The target was a PH domain-containing protein from Rotaria.

Target sequence: MSNVTSATRMISTNRNIRQRCQLKYSKYGIFNWDKWTEYDCIFCSFIDVNGIQQNQLELHSKYNIHEPNGKIIDLRKLRSVTSIHGDINKNEPKNIIILKINGKRHRFGFDNIYEYNQWKTLLDGVYNSSWDLINKDRPDENTTVNMLYESATGM

Starting minibinder sequence: MTIAERDARNLAQLRRDIRELRRLIREARRSGASGGEIAELERLYRNAVSNYRIIQQWYAKEKQ

A model of the two together, with the target as the first chain:
Amino acid sequence: MSNVTSATRMISTNRNIRQRCQLKYSKYGIFNWDKWTEYDCIFCSFIDVNGIQQNQLELHSKYNIHEPNGKIIDLRKLRSVTSIHGDINKNEPKNIIILKINGKRHRFGFDNIYEYNQWKTLLDGVYNSSWDLINKDRPDENTTVNMLYESATGM
Amino acid sequence: MTIAERDARNLAQLRRDIRELRRLIREARRSGASGGEIAELERLYRNAVSNYRIIQQWYAKEKQ
């Protein structure tokens, strides 16, 4: 039972794909932001080893054929979701979402406004401070995937 | 590998997983497995079918 088998199970049986698009991605490196690179990005949920539903992003490229789930960005410690406009003088995507996760910063670039809005809504839902207020007063079992997306997110 | 080739590979794996999950559910019911065990297998089956349908739609668009 290898990590490859577990990754395949997460893709096919234990994870639920919610959204997908082609987008540009840039991670904050040692000195500055890495070069913008195209990825096929999948937003999905899964049940972790403790039986708790979690969210993650998968970044797939044509060069990453040995990792069926691609690069994984774990959303458990998402600290902020902010939006900025890209700098046209630097050839940046028109709309940029910046995630801060456990001290790391990630940029997701969108030229299509409809895709930007969909992803902003998804990521705000993960972060949403109203969940923190609700979870403070209720057991975690009352926070479900359905609260992020109703029937429409089952796609 | 192209996006379409990766999707085709994932669809093939999902078909195998769906067949195996159907088999496991039938066997669990026949052997009198707990309702909890059957419910977990059914959840995995629903996830696999949902993922299959979504990837199949993407793959059809990629072939256009």
């Amino acid at each position: 039972m290898s990590n490859v088998t577990s990754a395949t199970r997460m893709i096919s049986t234990n994870r639920n794909i919610r959204q997908r698009c082609q987008l540009k991605y840039s991670k904050y490196g040692i000195f500055n932001w890495d070069k913008w690179t195209e990825y096929d990005c999948i937003f999905c949920s899964f049940i972790d080893v403790n039986g708790i539903q979690q969210n993650q992003l998968e970044l797939h490229s044509k060069y990453n054929i040995h990792e069926p789930n691609g690069k994984i960005i774990d959303l458990r410690k998402l600290r902020s979701v902010t939006s900025i406009h890209g700098d046209i003088n630097k050839n940046e995507p028109k709309n940029i979402i910046i995630l801060k996760i456990n001290g790391k910063r990630h940029r997701f670039g969108f030229d299509n406004i409809y895709e930007y809005n969909q992803w902003k809504t998804l990521l705000d839902g993960v972060y949403n401070s109203s969940w923190d207020l609700i979870n403070k007063d209720r057991p975690d079992e009352n926070t479900t995937v359905n609260m992020l997306y109703e029937s429409a997110t089952g796609m | 590998m192209t996006i379409a080739e990766r999707d085709a590979r994932n669809l093939a794996q999902l078909r195998r997983d769906i067949r195996e999950l159907r088999r496991l559910i039938r066997e669990a019911r026949r052997s009198g497995a707990s309702g909890g065990e059957i419910a977990e297998l059914e959840r995995l089956y629903r996830n696999a079918v949902s993922n299959y349908r979504i990837i199949q739609q993407w793959y059809a668009k990629e072939k256009q």

Every structure and binding outcome here was predicted by computer, and none was measured in an experiment.

The first round made two mutations in the binder, p.Asn10Glu and p.Ile54Tyr. Asn10, in the first helix, had no lasting contact, while Ile54, in the second, rested on target Ile17. The modelled interface improved, and both mutations were kept. Glu10 formed a salt bridge with target Arg15. Tyr54 lay along the target's strand at Ile17, Gln19 and Arg20, hydrogen bonding to Gln19 and the Arg20 backbone. A complementary charge and a broad ring with a polar tip could each have helped.

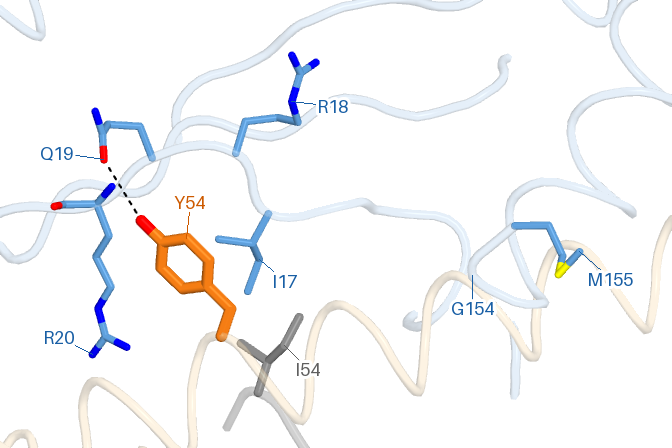
The p.Ile54Tyr site beside target Ile17, Gln19 and Arg20, with the old side chain gray, the new one orange and target residues blue. Only one of the repeated predictions is pictured each time, with dashes for its possible hydrogen bonds; the text follows the consensus of the predictions, so the two can differ.

Round two stayed on the second helix, with p.Ala39Ser, p.Leu44Arg and p.Ile55Val. Ala39 had no regular partner, Leu44 leaned on target Asn14, and Ile55 on target Ile17. Predicted binding was stronger, so all three were carried forward. Arg44 packed against Thr13 and Asn14 of the target's helix and hydrogen bonded to Thr13 and the Met10 backbone. Ser39 found no partner and Val55 only grazed the target, which made the arginine the likeliest contributor, though it was not tested alone.

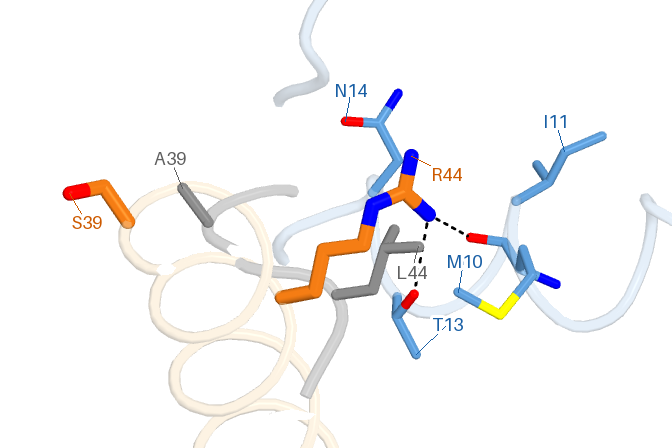
The p.Leu44Arg and p.Ala39Ser mutations with target Met10, Thr13 and Asn14.

Next came p.Ile3Val, p.Gln13Tyr and p.Arg44Leu. Binder Ile3 brushed target Arg20, Gln22 and Asp40, binder Gln13 brushed target Arg9, and Arg44 held the hydrogen bonds we just met. The modelled interface deteriorated sharply, and no reliable pose emerged. Leucine could not supply those bonds, a plausible cause, although the other mutations may have contributed.

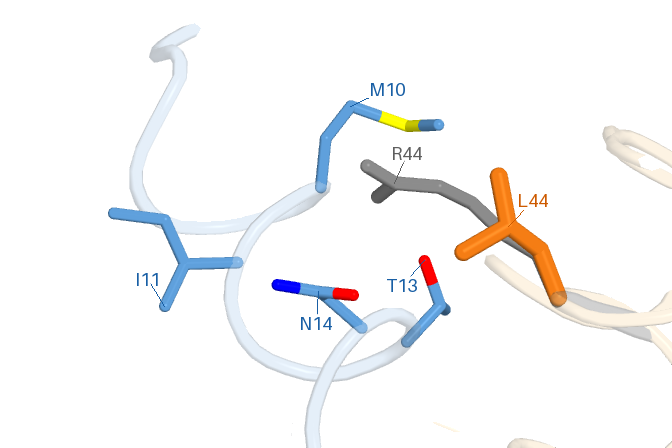
The p.Arg44Leu mutation, overlaid on the earlier pose, near target Met10, Thr13 and Asn14.

Round four tried p.Asn47Arg alone. This second-helix asparagine hydrogen bonded to the backbone of target Thr13 and Asn14 and lay against Asn16. Predicted affinity decreased steeply, and the binder could not be placed with confidence. A short amide suits a site so close to the target's main chain. Arginine was probably too long, and its charge may have been unwelcome near target Arg15.

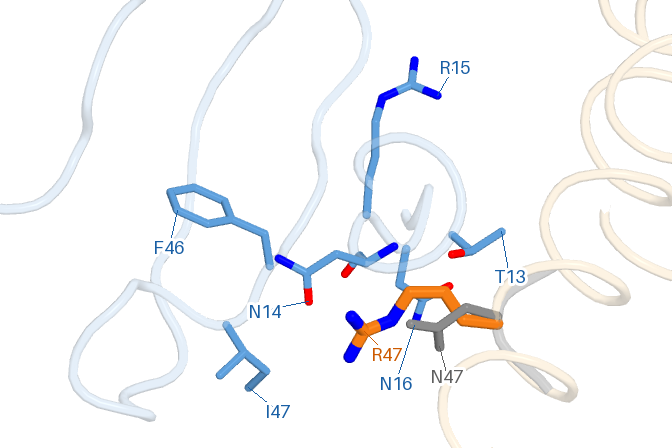
The p.Asn47Arg mutation, overlaid on the earlier pose, among target Thr13, Asn14, Arg15 and Asn16.

In round five, p.Glu10Ala and p.Tyr54Ile replaced the glutamate paired with target Arg15 and the tyrosine covering the target's strand. Predicted binding was far weaker, with no trustworthy pose. Alanine has no charge and isoleucine no hydroxyl, so both gains of the first round were presumably lost, and we could not tell which mattered more.

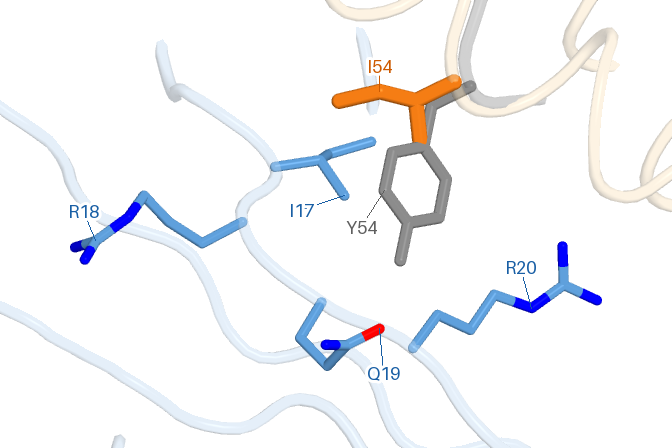
The p.Tyr54Ile mutation beside target Ile17, Gln19 and Arg20.

Round six turned to the binder's acidic residues with p.Glu10Gln and p.Glu62Asp. Glu10 formed a salt bridge with target Arg15, and Glu62, near the end of the second helix, with target Arg20. The modelled interface deteriorated greatly, leaving the pose uncertain. Glutamine keeps the length but drops the charge, while aspartate keeps the charge but shortens the reach. Either could have disrupted pairing with an arginine.

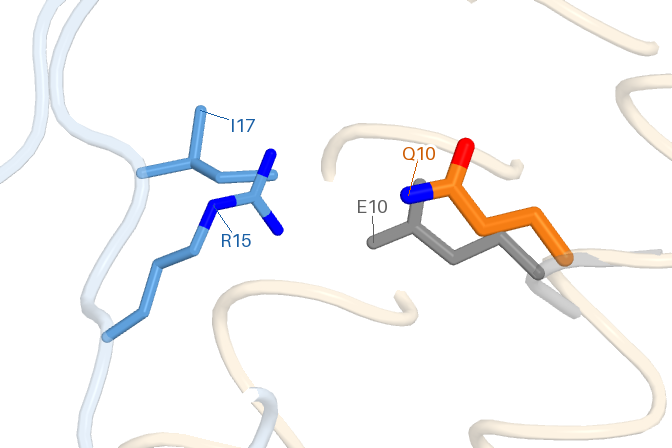
The p.Glu10Gln mutation, overlaid on the earlier pose, near target Arg15 and Ile17.

Round seven combined p.Glu20Asp, p.Asn47Phe and p.Ser50Leu. Binder Glu20 had no consistent contact, Asn47 bonded to the backbone of target Thr13 and Asn14, and Ser50 skimmed target Asn16. There was a large decrease in predicted affinity, and no dependable pose. Phenylalanine cannot make the asparagine's hydrogen bonds, and together with leucine it may have crowded this polar patch.

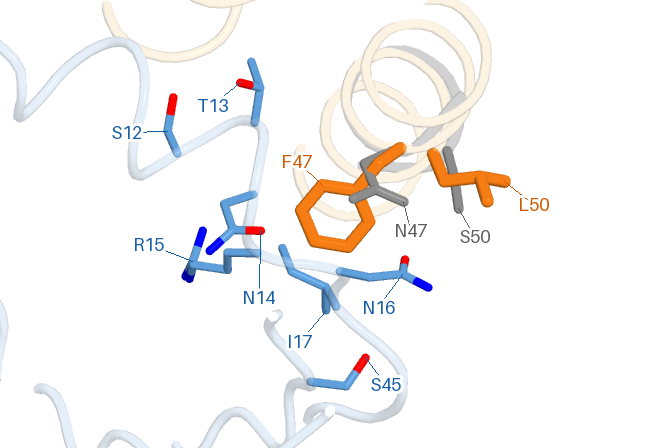
The p.Asn47Phe and p.Ser50Leu mutations, overlaid on the earlier pose, facing target Thr13 through Ile17.

Round eight made one mutation, p.Val55Ile, restoring the starting residue where valine only grazed target Ile17 and Arg20. The modelled interface improved, and this became the best design so far. Ile55 packed on Ile17 again, its extra carbon apparently closing a small hydrophobic gap. Farther away, binder Leu41 met target Asn3 and Val4, and Arg44 reached target Ala7. So the valine had probably been a small liability hidden within round two's gain.

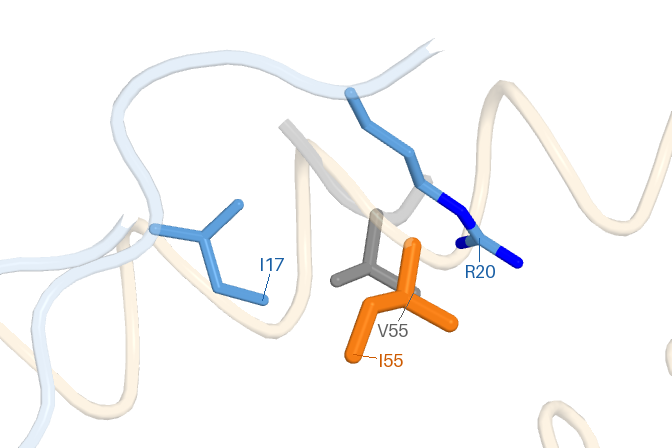
The p.Val55Ile mutation beside target Ile17 and Arg20.

Then came p.Glu37Lys and p.Tyr54Val. Binder Glu37 rested on target Val4, and Tyr54 spanned target Ile17, Gln19 and Arg20. Predicted binding became much weaker, and the binder shifted. Lys37 made no lasting contact, and Val54 scarcely reached Ile17. Binder Trp58 picked up target Ile17 and Gln19, but the first helix lost contacts with target Met10 and Ser12. Valine was probably too small to stand in for the ring, though the charge reversal could also have mattered.

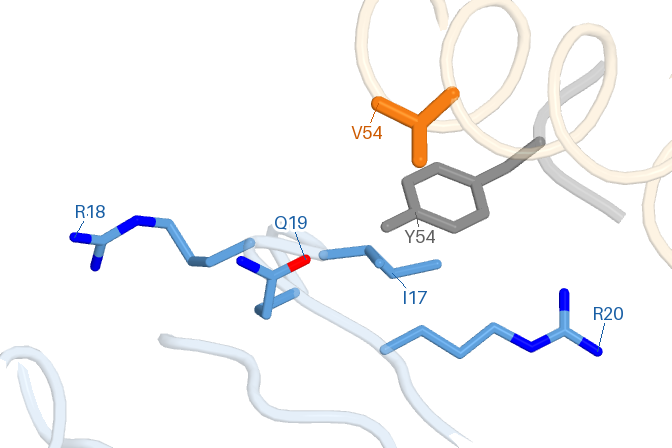
The p.Tyr54Val mutation beside target Ile17, Gln19 and Arg20.

Round ten paired p.Arg44Thr with p.Asn47Trp. By now Arg44 hydrogen bonded to target Thr13 and the backbone of Ala7 and Met10, while Asn47 bonded to the Thr13 backbone and touched Arg15. Predicted affinity decreased drastically, and no convincing pose was found. Threonine likely fell short of the arginine's partners, and tryptophan was another large residue where a compact amide had fitted.

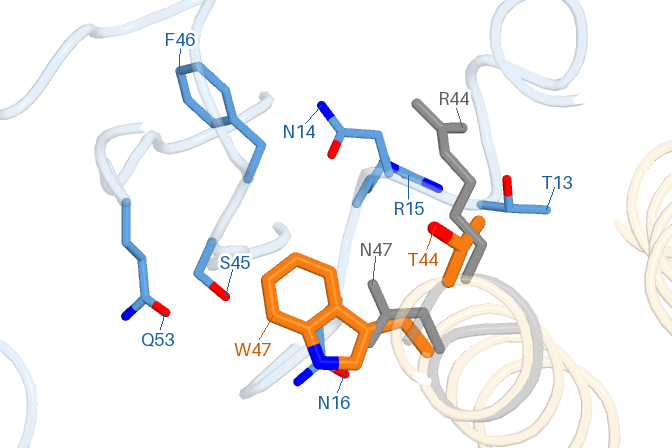
The p.Asn47Trp and p.Arg44Thr mutations, overlaid on the earlier pose, near target Thr13 through Asn16.

In round eleven, p.Arg44Leu and p.Tyr54Ile put the starting residues back where arginine gripped the target's helix and tyrosine its strand. The modelled interface deteriorated badly. Leu44 still touched target Thr13 and Asn14, and Ile54 still touched Ile17, but the hydrogen bonds from both positions were gone, as was binder Asn47's packing on target Arg15. Smaller, purely hydrophobic side chains seemed a poor substitute for ones that both packed and bonded.

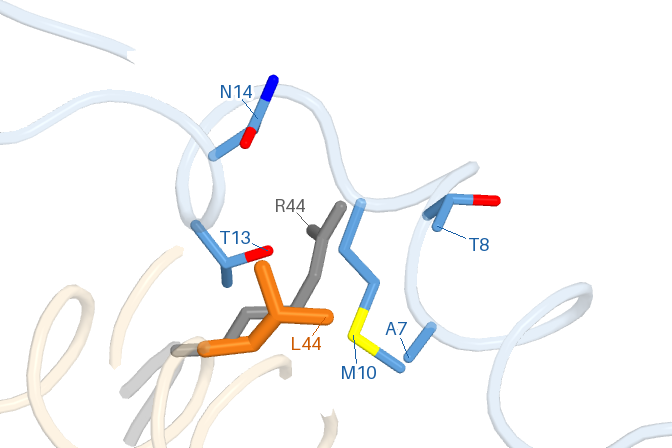
The p.Arg44Leu mutation facing target Ala7, Met10, Thr13 and Asn14.

Round twelve tried p.Glu37Val with p.Arg44Leu, changing the residue on target Val4 and the one stretching from target Ala7 to Asn14. Predicted binding was again far weaker. Val37 hardly met Val4, and Leu44 kept only Asn14. Binder Leu24 also lost target Ser6, and Leu41 lost Asn3 and Val4. Hold on the target's helix appeared to have loosened, with Tyr54 still present, which added to the indirect case for Arg44.

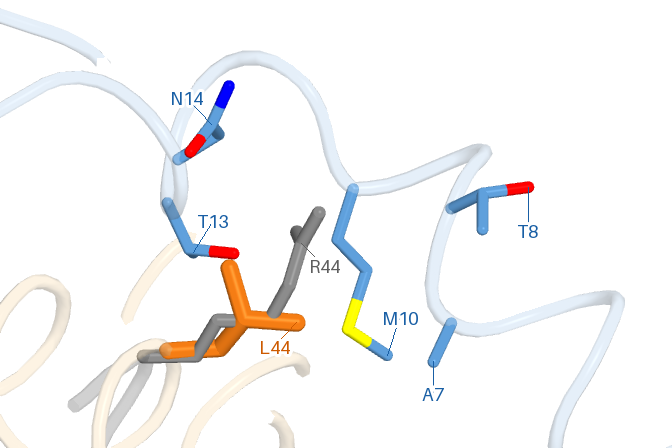
The p.Arg44Leu mutation beside target Ala7, Thr8, Met10, Thr13 and Asn14.

Round thirteen brought p.Leu21Phe, at a first-helix position nestled against target Met10 and Thr13. Predicted affinity decreased. Phenylalanine touched the same residues, but binder Leu24, Glu37 and Leu41 lost contact with target Ser6, Val4 and Asn3, respectively. The larger ring may have propped the binder away from the start of the target's helix.

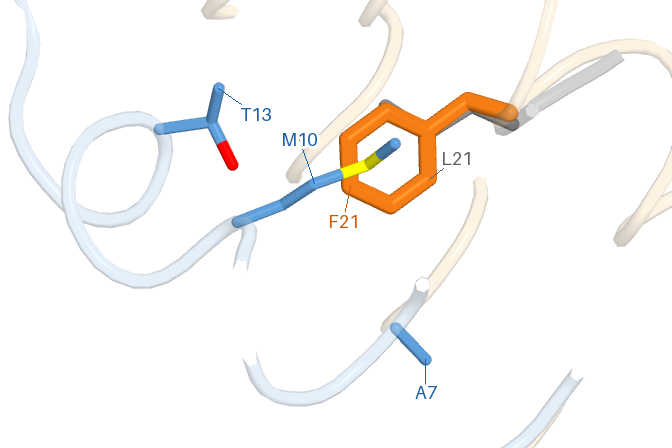
The p.Leu21Phe mutation near target Ala7, Met10 and Thr13.

Round fourteen combined p.Leu21Phe with p.Glu27Ala and p.Asn51Ile. Leu21 sat on target Met10 and Thr13, and Glu27 just brushed target Asn3. Asn51, in the second helix, packed on target Ile17 and hydrogen bonded to the backbone of Ser12, Arg15 and Ile17. The modelled interface deteriorated severely, with no credible pose. Since the phenylalanine alone had cost less, I would suspect Ile51, which could not satisfy those backbone groups.

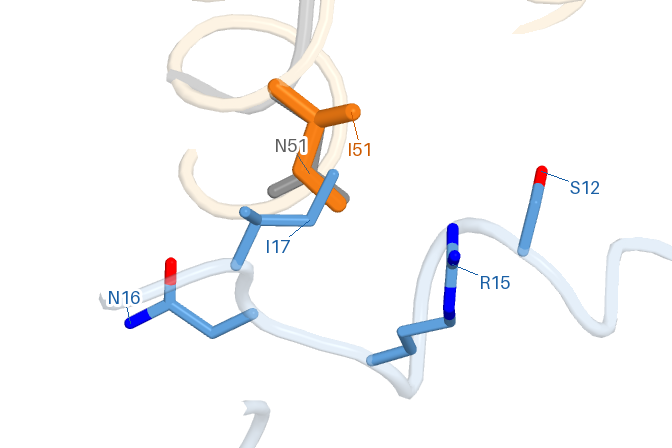
The p.Asn51Ile mutation, overlaid on the earlier pose, among target Ser12, Arg15 and Ile17.

Round fifteen introduced p.Met1His and p.Glu27Asn. Met1, at the binder's tip, had no regular contact, and Glu27 lay just within reach of target Asn3. Predicted binding was essentially unchanged, and neither mutation was kept. His1 settled against target Ile65, while Asn27 remained marginal. An added contact from a presumably flexible end seemed to count for little.

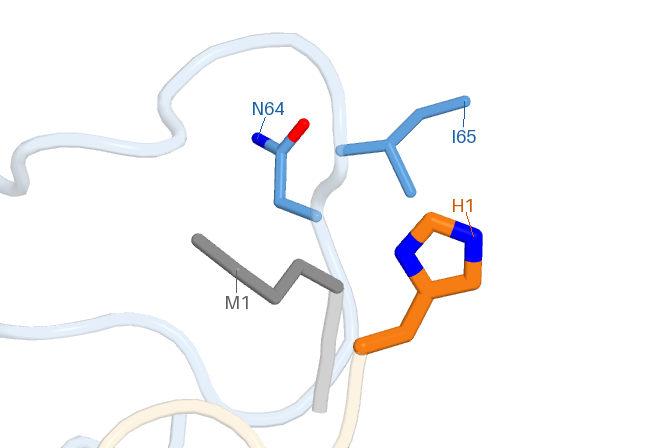
The p.Met1His mutation near target Asn64 and Ile65.

For round sixteen, the mutations were p.Ile3His and p.Trp58Asp. Ile3 lightly touched target Arg20, Gln22 and Asp40, and Trp58, late in the second helix, lay against target Arg20 and Cys21. Predicted affinity decreased sharply, and the pose could not be trusted. An aspartate near an arginine might look attractive, but it probably could not replace tryptophan's broad packing surface. The histidine's share remained unknown.

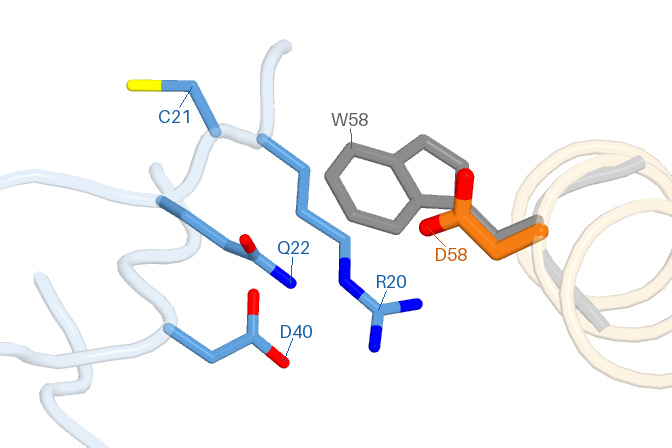
The p.Trp58Asp mutation, overlaid on the earlier pose, beside target Arg20, Cys21 and Gln22.

Round seventeen tested p.Leu24Gln and p.Arg43Tyr. Binder Leu24 covered target Asn3, Ser6 and Ala7, while Arg43 hydrogen bonded to target Asn14 and rested on Ile47. The modelled interface deteriorated. Gln24 had no stable partner, and Tyr43 kept Ile47 but lost the bond. Some contacts formed around target Ser12 to Asn14, yet binder Asp17, Glu20 and Leu21 all left target Met10. The polar glutamine may have let the first helix lift away, though the tyrosine could share the blame.

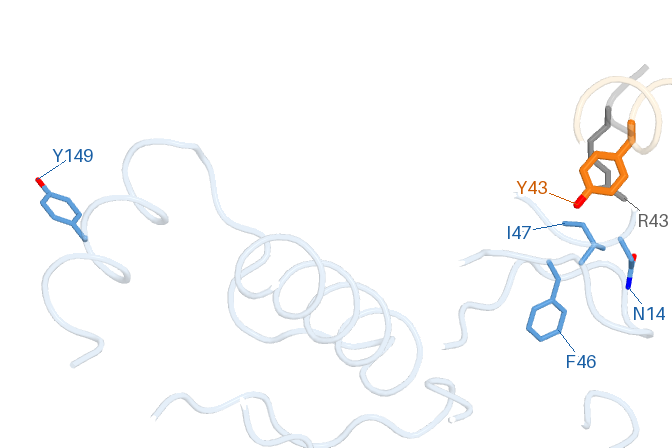
The p.Arg43Tyr mutation near target Asn14, Phe46 and Ile47.

Round eighteen made p.Arg6Met, early in the first helix, where arginine lay against target His60. Predicted binding was weaker. Methionine touched His60 too, so the contacts did not explain the difference. Charge may have mattered, since Arg6 had paired with target Asp40 in the starting design.

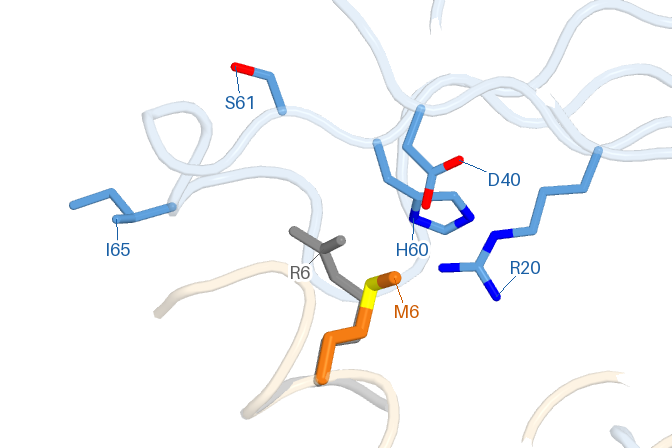
The p.Arg6Met mutation near target Arg20, Asp40 and His60.

The best design overall was the one from round eight, carrying p.Asn10Glu, p.Ala39Ser, p.Leu44Arg and p.Ile54Tyr. Its predicted binding was far stronger than the starting design's, and its interface was modelled with confidence.

Final sequence: MTIAERDARELAQLRRDIRELRRLIREARRSGASGGEISELERRYRNAVSNYRYIQQWYAKEKQ

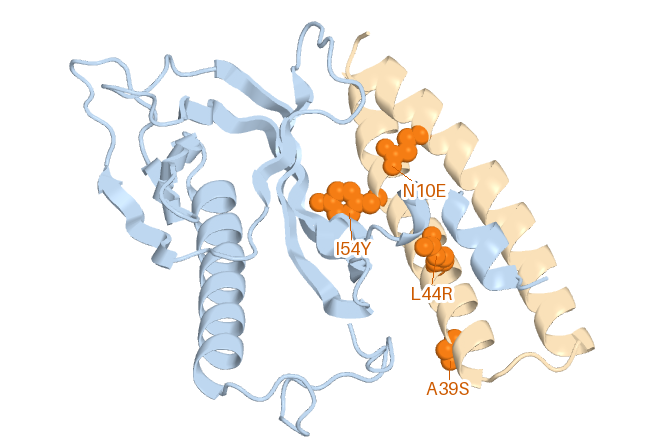
The whole final complex, with the target pale blue, the binder pale orange and side chains that differ from the start as orange spheres.

So what did this target want? The predictions favored a binder that held both its first helix and the following strand. Against the helix, they favored a long hydrogen bond donor, arginine, at binder position 44, with leucines at 21 and 24 for close packing. Where helix gave way to strand, they favored compact asparagines at binder positions 47 and 51, bonding to the target's backbone. Along the strand, they favored tyrosine at 54, isoleucine at 55 and tryptophan at 58, covering target Ile17 through Cys21. Binder Glu10 and Glu62 answered the charges of target Arg15 and Arg20, and arginine was preferred to methionine at binder position 6.

The predictions argued against bulky or purely hydrophobic replacements for those asparagines, a phenylalanine at 21, smaller side chains at 44, 54, 55 or 58, and neutralizing or shortening those glutamates. Many of these preferences came from mutations made together, so the firmest were those tested singly, at binder positions 6, 21, 47 and 55.